# An antibody Fv against a HicA family toxin: substitutions at the interface

## The starting interface

The starting design is an antibody Fv whose heavy and light chains sit across a basic surface of the target, a bacterial HicA family toxin from a type II toxin-antitoxin system. All structures and binding effects described here are computed, and none has been measured.

Target sequence: MGKYQKLLSSILSGRSDANIEFDELCRLLERLGFEQRVRGSHHIFRKSGVHERPNLQSTGGKAKPYQVKQVREIITRYKLSE

Starting design: VH: EVTLKESGPALVKPTQTLTLTCTFSGFSLTADEMGVGWIRQPPGKALEWLANIEGKDNKHYNPSLKNRLTISKDTSKNQVVLTMTNMDPVDTATYYCARLLPKFIDVWGQGTMVTVSS VL: DIQMTQSPSSLSASVGDRVTITCLASEDIDDFLAWYQQKPGKAPKLLIYAADTLQSGVPSRFSGSGSGTDYTLTISSLQPEDFATYYCQQYVDSAYTFGGGTKVEIK

Structure prediction before any mutation:
């Protein structure tokens, strides 16, 4: 409970976007009900009722800051946070 | 306002190396959410992607042309440079540079015609 | 390498007609598809991205649909200024490919 809620809070704050672990972000999206498809280095996420399809790539084990921002906007727009 | 403009030679001899410069304004190429790409179009034919570069220097090349292409950027000059080696008459085309956000093209340059004389 | 097959290669239609252009991908591209319009002697212009999202400033008579491997551009009521060649492009991964184009001619 604490690990992913802390990660979610960190993402929603917008203050740590350069410092989000890629694998942790992918697991968070799955916890939020997204299905993941992997195509080479691209991790594509889909969720029924969500129009956007995050297409994420790792940089040195970290998520890219602009992709963290995109995920935050989706979480906020669709009220996916608990 | 976002603009991109291609510059380089209009005429290149076979076997020579083509160097094209894209000078852009209205955005900065410093983050991965932005990219600049090169696309060509032979007269009367379809568009063909060549290469792109992102703000953190991530580069991607058309696999069929990878051994002939080099892409680089100079963020202080708002420029992206494409080099294509061993030019052939079949490479005669209009060459476009374009902005990517970060993977689809939202703004195209006007294009520059490059003729490879035989 | 993902091939994009665009059909028809050309079509003729009258002003006011509904025009449909199709794009078939060799693999699932997860709606990472764009449509461009190119008028003679001009650079292409973005119409639609993410399969169905209309770019700002593009007339609402243009729409995109489809999923998986099958995608469609529709012009609901063709106008004289829609004379152009249309291209689809996949951007699901880093190796972008374009369709062969569809030339739309106004009768």

Numbering is sequential along each chain and follows no antibody scheme. Binder residues are labelled heavy or light.

The heavy chain covers a target helix and the loop before it. Heavy Asp32, Glu33 and Pro102 rest against target Tyr66, while heavy Asp32 and Glu54 form salt bridges with target Lys64. The light chain lies over the target's strands and nearby loops. Light Glu27, Asp28, Asp30 and Asp31 meet a cluster of target arginines, Arg37, Arg39, Arg46 and Arg53, and light Phe32 lies against target Ile44, Arg53 and Asn55. Hydrogen bonds link light Asp52, Val92 and Ser94 to target His51, Asn55 and His42, respectively.

Each round compares a variant with the parent sequence, the best design up to that point. Substitutions are carried forward only where stated.

## The heavy-chain loops and CDR-L2

Round 1 combines heavy Asp32 to Ser with heavy Lys103 to Met. The aspartate pairs with target Lys64 and contacts Tyr66, whereas the lysine only grazes target His42 and Gln57. Predicted binding of this variant is impaired. No reliable bound structure emerges. Losing an acid beside target Lys64 is a plausible cost, but the substitutions cannot be judged separately.

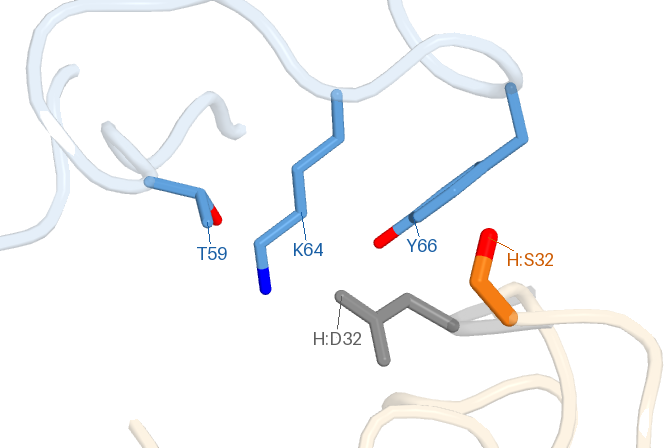
Heavy Asp32 (gray) to Ser (orange), overlaid on the parent pose, with target Thr59, Lys64 and Tyr66 in blue. Here and below, any dashes link polar atoms that lie close in one sampled model; the text goes by what most predictions agree on, which may be fewer bonds.

Round 2 changes heavy Glu33, which rests against target Tyr66, to Trp. The substitution is predicted to disfavor complex formation. The variant's placement is uncertain, so either the bulk of the indole or the loss of negative charge could be responsible.

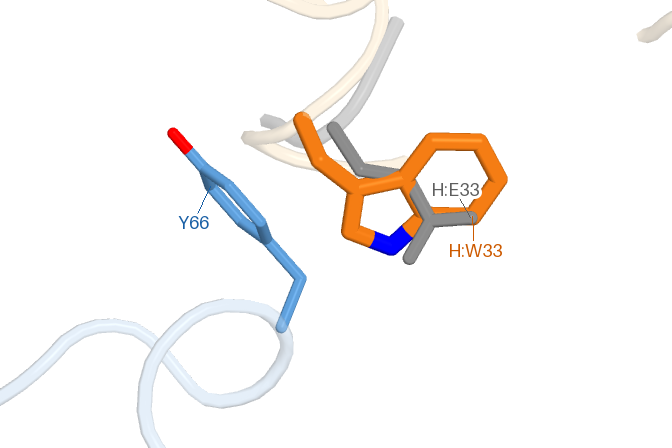
Heavy Glu33 to Trp, overlaid on the parent pose, with target Tyr66.

Round 3 changes light Thr53 to Gln in CDR-L2, where the threonine makes marginal contact with target His51. This variant is modelled as a weaker binder than the parent sequence. Its bound geometry is unresolved, and so faint an original contact does not explain the decline.

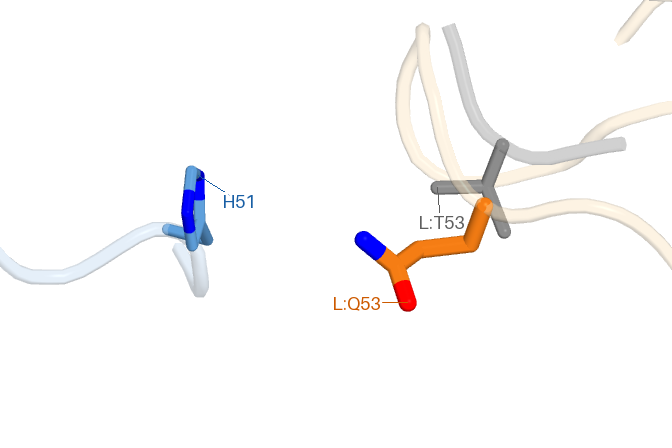
Light Thr53 to Gln, with target His51.

Round 4 changes heavy Pro102 to Glu in CDR-H3, where the proline lies against target Tyr66. With this substitution, computed binding comes out stronger than for the parent sequence, and heavy Glu102 is carried forward. The glutamate still contacts the tyrosine and adds a hydrogen bond to target Gln70 in the same helix. Its methylenes probably stand in for the proline ring while its carboxylate reaches the amide. Elsewhere, light Asp28 gains a backbone hydrogen bond to target Arg37, heavy Asp32 loses its salt bridge to target Lys64, and light Phe32 loses contact with target Ile44.

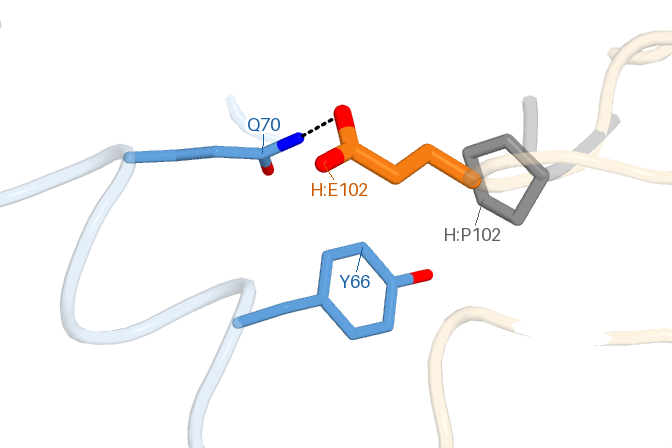
Heavy Pro102 to Glu, with target Tyr66 and Gln70.

Round 5 combines heavy Asn58 to Asp with light Asp31 to Gly. The asparagine, in CDR-H2, brushes target Thr59 and Lys64, and the light-chain aspartate by now only skims target Arg53. With both in place, predicted binding to the target is stronger than for the parent sequence, and both are retained. Heavy Asp58 forms a salt bridge with target Lys64, light Gly31 has no persistent contact, and heavy Asp32 settles against target Pro65. The new charge pair is a plausible reason, although neither substitution is tested alone.

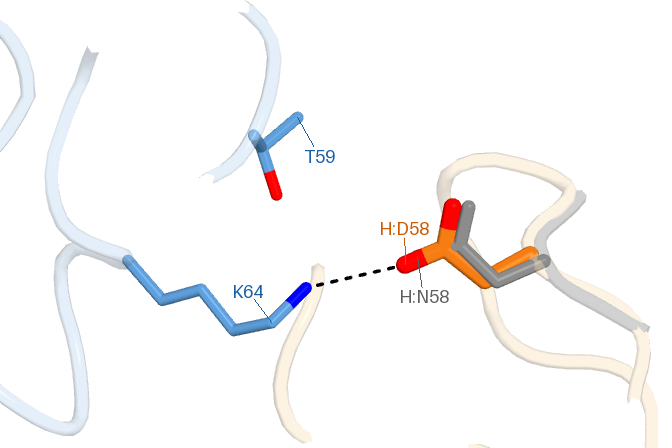
Heavy Asn58 to Asp, with target Thr59 and Lys64.

## The CDR1 loops and their surroundings

Round 6 combines light Asp30 to Ala with light Asp52 to Ser. The first aspartate forms salt bridges with target Arg37, Arg46 and Arg53 and contacts Ile44, and the second hydrogen-bonds to target His51. In terms of predicted binding, the variant is impaired. Light Ala30 keeps only glancing contacts and light Ser52 has no stable partner, although light Asp28 picks up a salt bridge to target Arg53. Removing a carboxylate from amid the arginines is probably costly, but the lost hydrogen bond may also contribute.

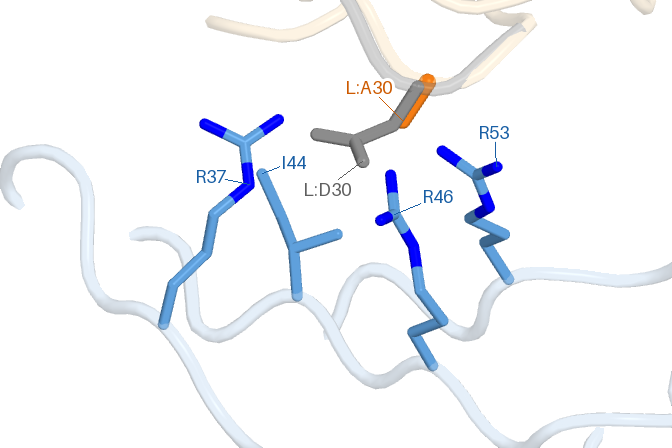
Light Asp30 to Ala, with target Arg37, Ile44, Arg46 and Arg53.

Round 7 combines heavy Asp32 to Asn with light Glu27 to Tyr. The aspartate sits against target Pro65 and Tyr66, and the glutamate pairs with target Arg39. The combination is expected to strongly disfavor complex formation. Heavy Asn32 shifts to target Thr59, to which it hydrogen-bonds, and Lys64. Light Tyr27 lies against target Arg37 and Arg39 and hydrogen-bonds to the former, while heavy Asp58 and Lys103 also gain hydrogen bonds. These additions apparently cannot offset the removal of acids facing a basic surface, though each substitution's share is unknown.

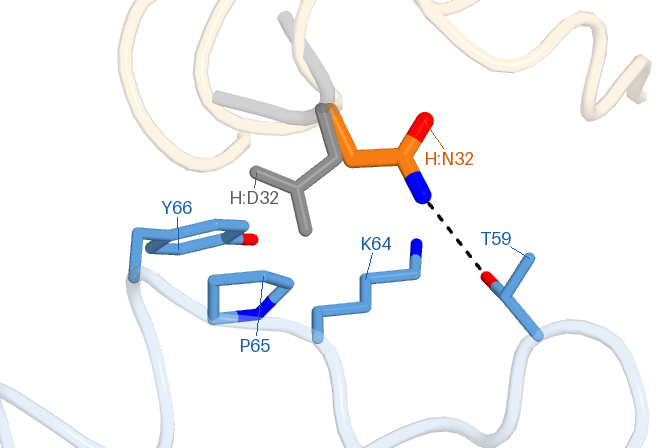
Heavy Asp32 to Asn, with target Thr59, Lys64, Pro65 and Tyr66.

Round 8 changes heavy Glu33, still against target Tyr66, to Leu. This variant is predicted to be a far weaker binder than the parent sequence. Leucine contacts the same tyrosine, so the contacts alone do not explain the drop. Taken with the Trp variant, the result suggests that the glutamate's charge or polarity matters even without a salt bridge.

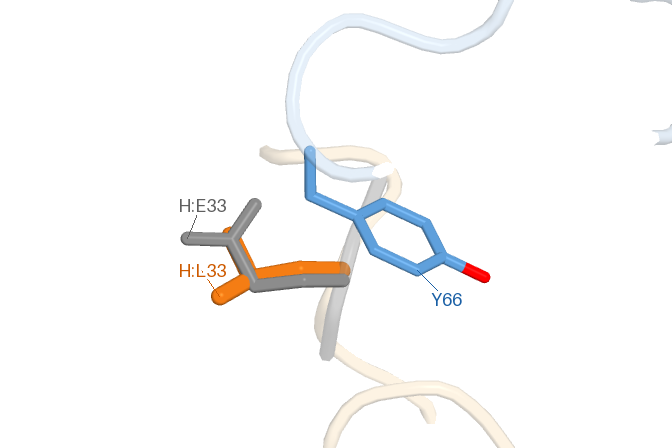
Heavy Glu33 to Leu, with target Tyr66.

Round 9 changes light Asp28 to Thr. The aspartate makes a backbone hydrogen bond to target Arg37 and a salt bridge with Arg46. With threonine, modelled binding comes out about equal to that of the parent sequence. The backbone bond survives and the salt bridge does not, a loss perhaps cushioned by light Asp30, which also engages target Arg46.

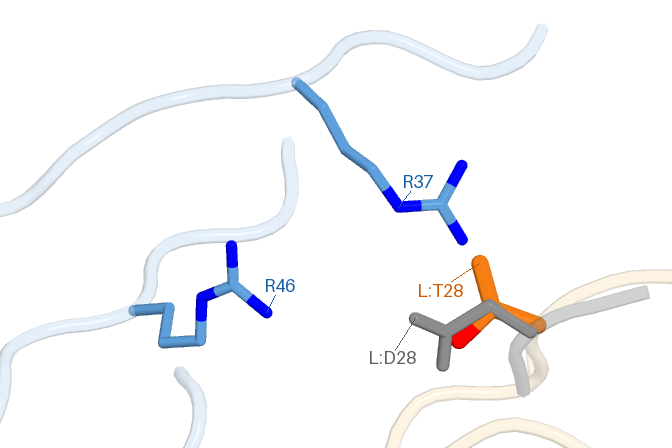
Light Asp28 to Thr, with target Arg37 and Arg46.

Round 10 changes light Glu27, a salt-bridge partner of target Arg39, to Ala. With alanine in place, predicted binding is about the same as for the parent sequence. The methyl group scarcely reaches the arginine. This salt bridge seems dispensable, possibly because light Asp93 can pair with the same residue.

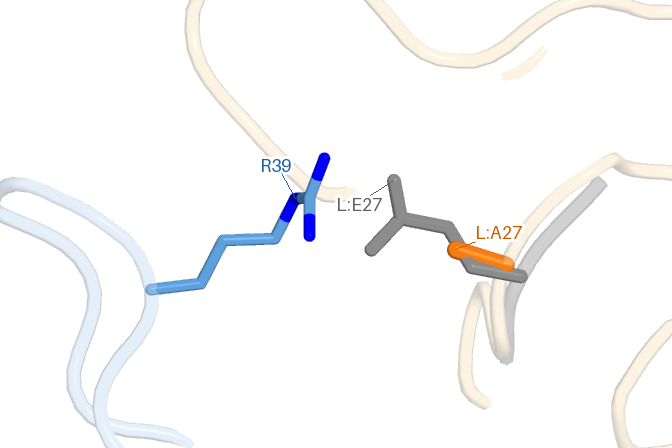
Light Glu27 to Ala, with target Arg39.

Round 11 changes light Ile29, which only grazes target Arg37, to Asp. Computed binding of this variant is severely impaired. Light Asp29 finds no lasting target contact, although light Asp28 gains a salt bridge with target Arg37. The contacts do not account for the loss. A hydrophobic residue here commonly anchors CDR-L1 to the domain core, so a charge may unsettle the loop.

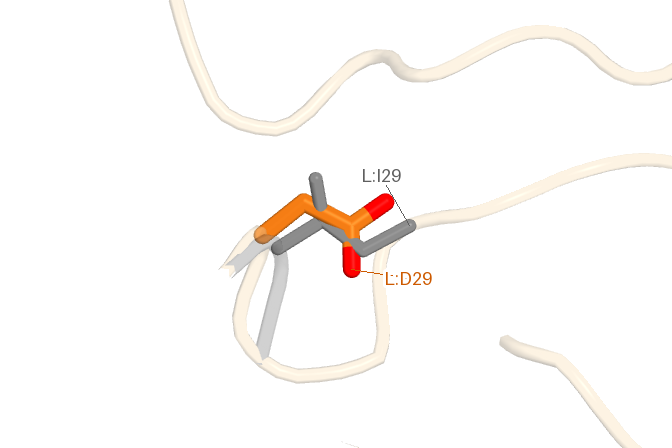
Light Ile29 to Asp, with no target residue near enough to be drawn.

## The CDR3 loops and neighbouring CDR-L1 positions

Round 12 changes light Val92 to Glu in CDR-L3, where the valine makes a backbone hydrogen bond to target Asn55. The substitution is predicted to disfavor complex formation by a wide margin. The variant cannot be placed reliably on the target. A compact, nonpolar side chain may hold this backbone in position better than a long, charged one.

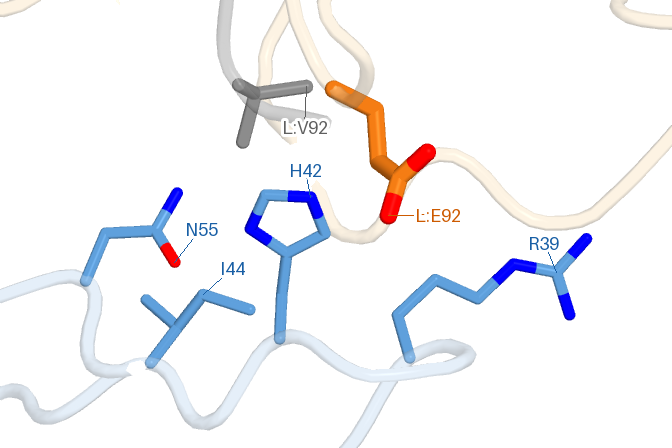
Light Val92 to Glu, with target Arg39, His42, Ile44 and Asn55.

Round 13 changes light Phe32, which lies against target Arg53 and Asn55, to Glu. The variant is modelled as a much weaker binder than the parent sequence, and no dependable complex is obtained. An aromatic ring offers a flat face to guanidinium and amide groups, which a carboxylate probably cannot replace despite its complementary charge.

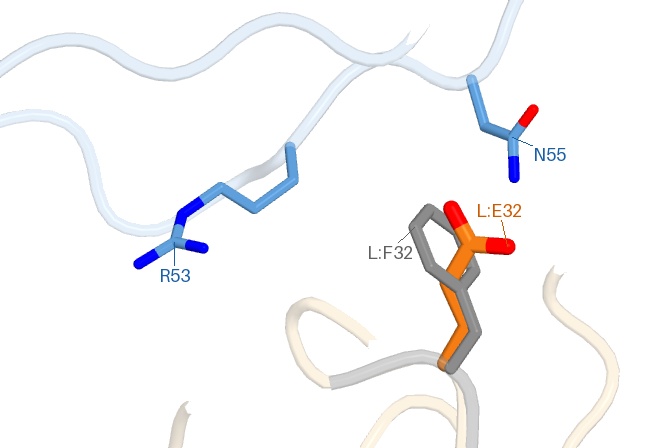
Light Phe32 to Glu, overlaid on the parent pose, with target Arg53 and Asn55.

Round 14 combines heavy Glu102 to His with light Asp93 to Gln. The glutamate contacts target Tyr66 and hydrogen-bonds to Gln70, while the aspartate lies against target Arg39 in a salt bridge. With this pair, predicted binding comes out far weaker than for the parent sequence. The new contacts are undetermined. Each substitution removes an engaged carboxylate, so either or both could explain the result.

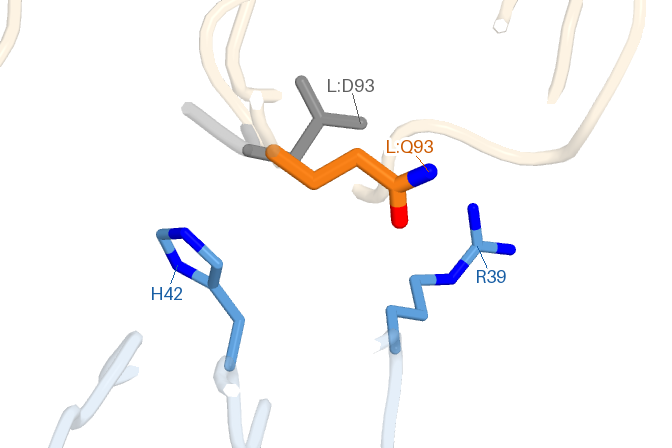
Light Asp93 to Gln, with target Arg39 and His42.

Round 15 combines light Glu27 to Leu with light Ser94 to Arg. The glutamate pairs with target Arg39, and the serine makes backbone and side-chain hydrogen bonds to target His42. With both in place, expected binding is much weaker than for the parent sequence. Light Leu27 just brushes target Arg39, and light Arg94 does the same at target Ser41 and His42. Among other shifts, target Arg39 loses its salt bridge with light Asp93 and its contact with light Ile2. Since light position 27 tolerates alanine, the large cation at light position 94 is the likelier cause, though it is not tested alone.

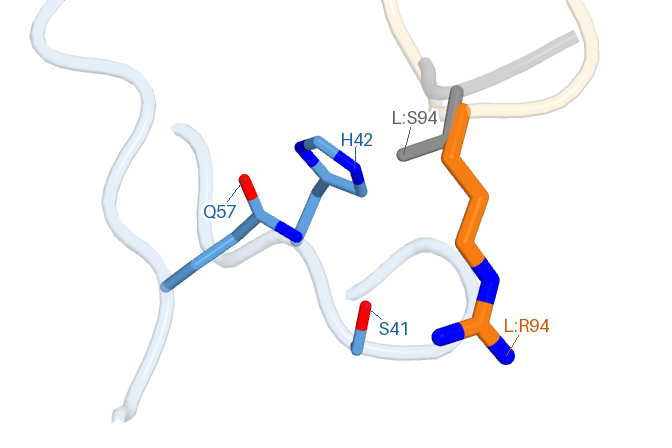
Light Ser94 to Arg, with target Ser41, His42 and Gln57.

## The target histidines and the CDR2 loops

Round 16 changes light Asp52, which hydrogen-bonds to target His51, to Gln. Predicted binding of the variant is essentially unchanged. Glutamine keeps the hydrogen bond, suggesting that a neutral polar group serves here as well as an acid.

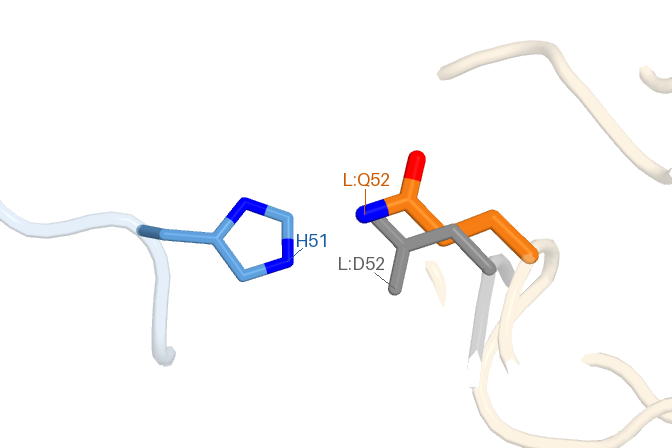
Light Asp52 to Gln, with target His51.

Round 17 changes light Ser94, the hydrogen-bonding partner of target His42, to Ile. The substitution is computed to disfavor complex formation. Isoleucine rests against the histidine without those bonds, while heavy Lys103 gains a hydrogen bond to target His42 and a contact with Asn55. As with the Arg variant, a larger side chain seems to forfeit the serine's close polar fit.

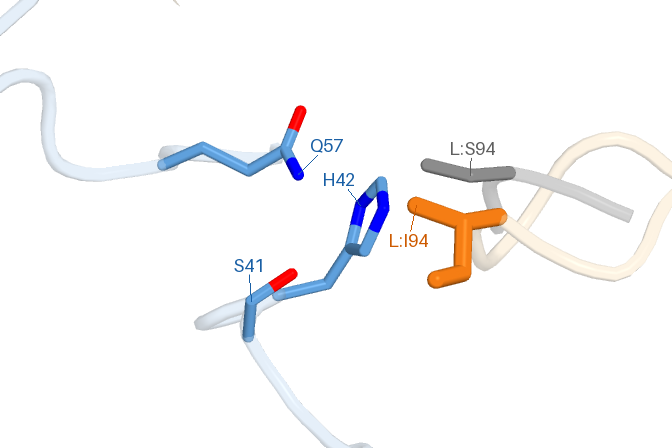
Light Ser94 to Ile, with target Ser41, His42 and Gln57.

Round 18 changes heavy Lys56 to Asp in CDR-H2, where the lysine has no consistent target contact. This variant is predicted to be a stronger binder than the parent sequence, and the substitution is retained. Heavy Asp56 forms a salt bridge with target Lys64, alongside heavy Glu54 and Asp58. The charge reversal probably adds attraction while removing a cation from the neighbourhood of that lysine.

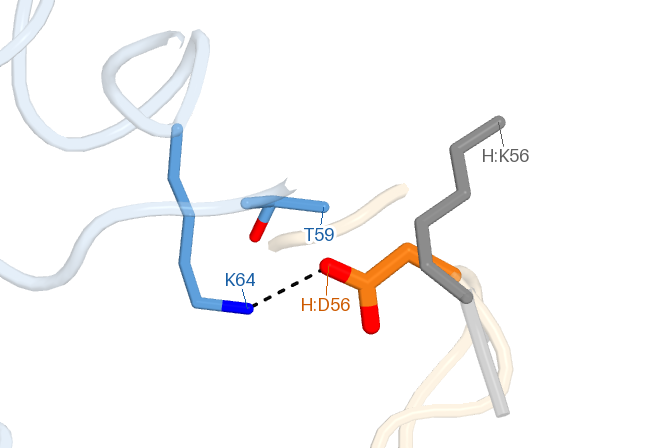
Heavy Lys56 to Asp, with target Thr59 and Lys64.

## The complete interface

The best design overall is the round 18 variant, which carries heavy Lys56 to Asp, heavy Asn58 to Asp, heavy Pro102 to Glu and light Asp31 to Gly. Its predicted binding is far stronger than that of the starting design, and its interface is modelled with confidence.

Final design: VH: EVTLKESGPALVKPTQTLTLTCTFSGFSLTADEMGVGWIRQPPGKALEWLANIEGDDDKHYNPSLKNRLTISKDTSKNQVVLTMTNMDPVDTATYYCARLLEKFIDVWGQGTMVTVSS VL: DIQMTQSPSSLSASVGDRVTITCLASEDIDGFLAWYQQKPGKAPKLLIYAADTLQSGVPSRFSGSGSGTDYTLTISSLQPEDFATYYCQQYVDSAYTFGGGTKVEIK

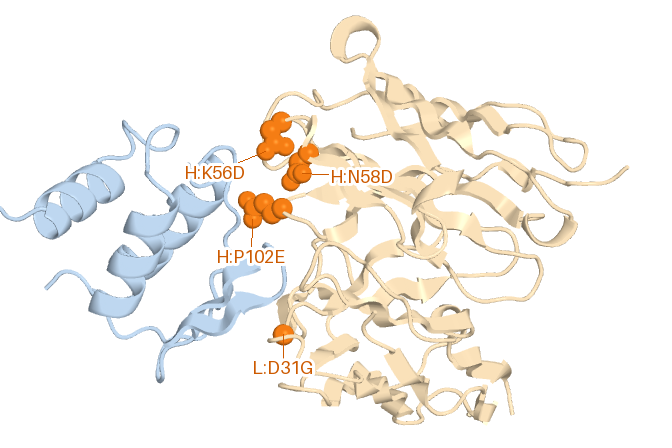
The final complex, with the target in pale blue, the binder in pale orange and side chains that differ from the start as orange spheres.

The predictions favor an acidic binding surface whose carboxylates face specific partners. On the heavy chain, acids at positions 54, 56 and 58 gather around target Lys64. Heavy Asp32, Glu33 and Glu102 flank target Tyr66, and the last also reaches target Gln70. Light Asp30 sits among the target arginines and light Asp93 pairs with target Arg39, although these positions, like heavy Asp32, are varied only in double substitutions. Charge appears individually dispensable at light positions 27, 28 and 52, the latter two retaining their hydrogen bonds in the tolerated variants.

Between the charges, the predictions favor an aromatic ring at light position 32, aliphatic residues at light positions 29 and 92, and a small hydroxyl side chain at light position 94, facing target His42. They also favor Thr over Gln at light position 53, for reasons the contacts leave open. They argue against hydrophobic replacements for heavy Glu33, bulky residues at light position 94, and acids in place of light Ile29, Phe32 or Val92, however basic the surrounding target surface.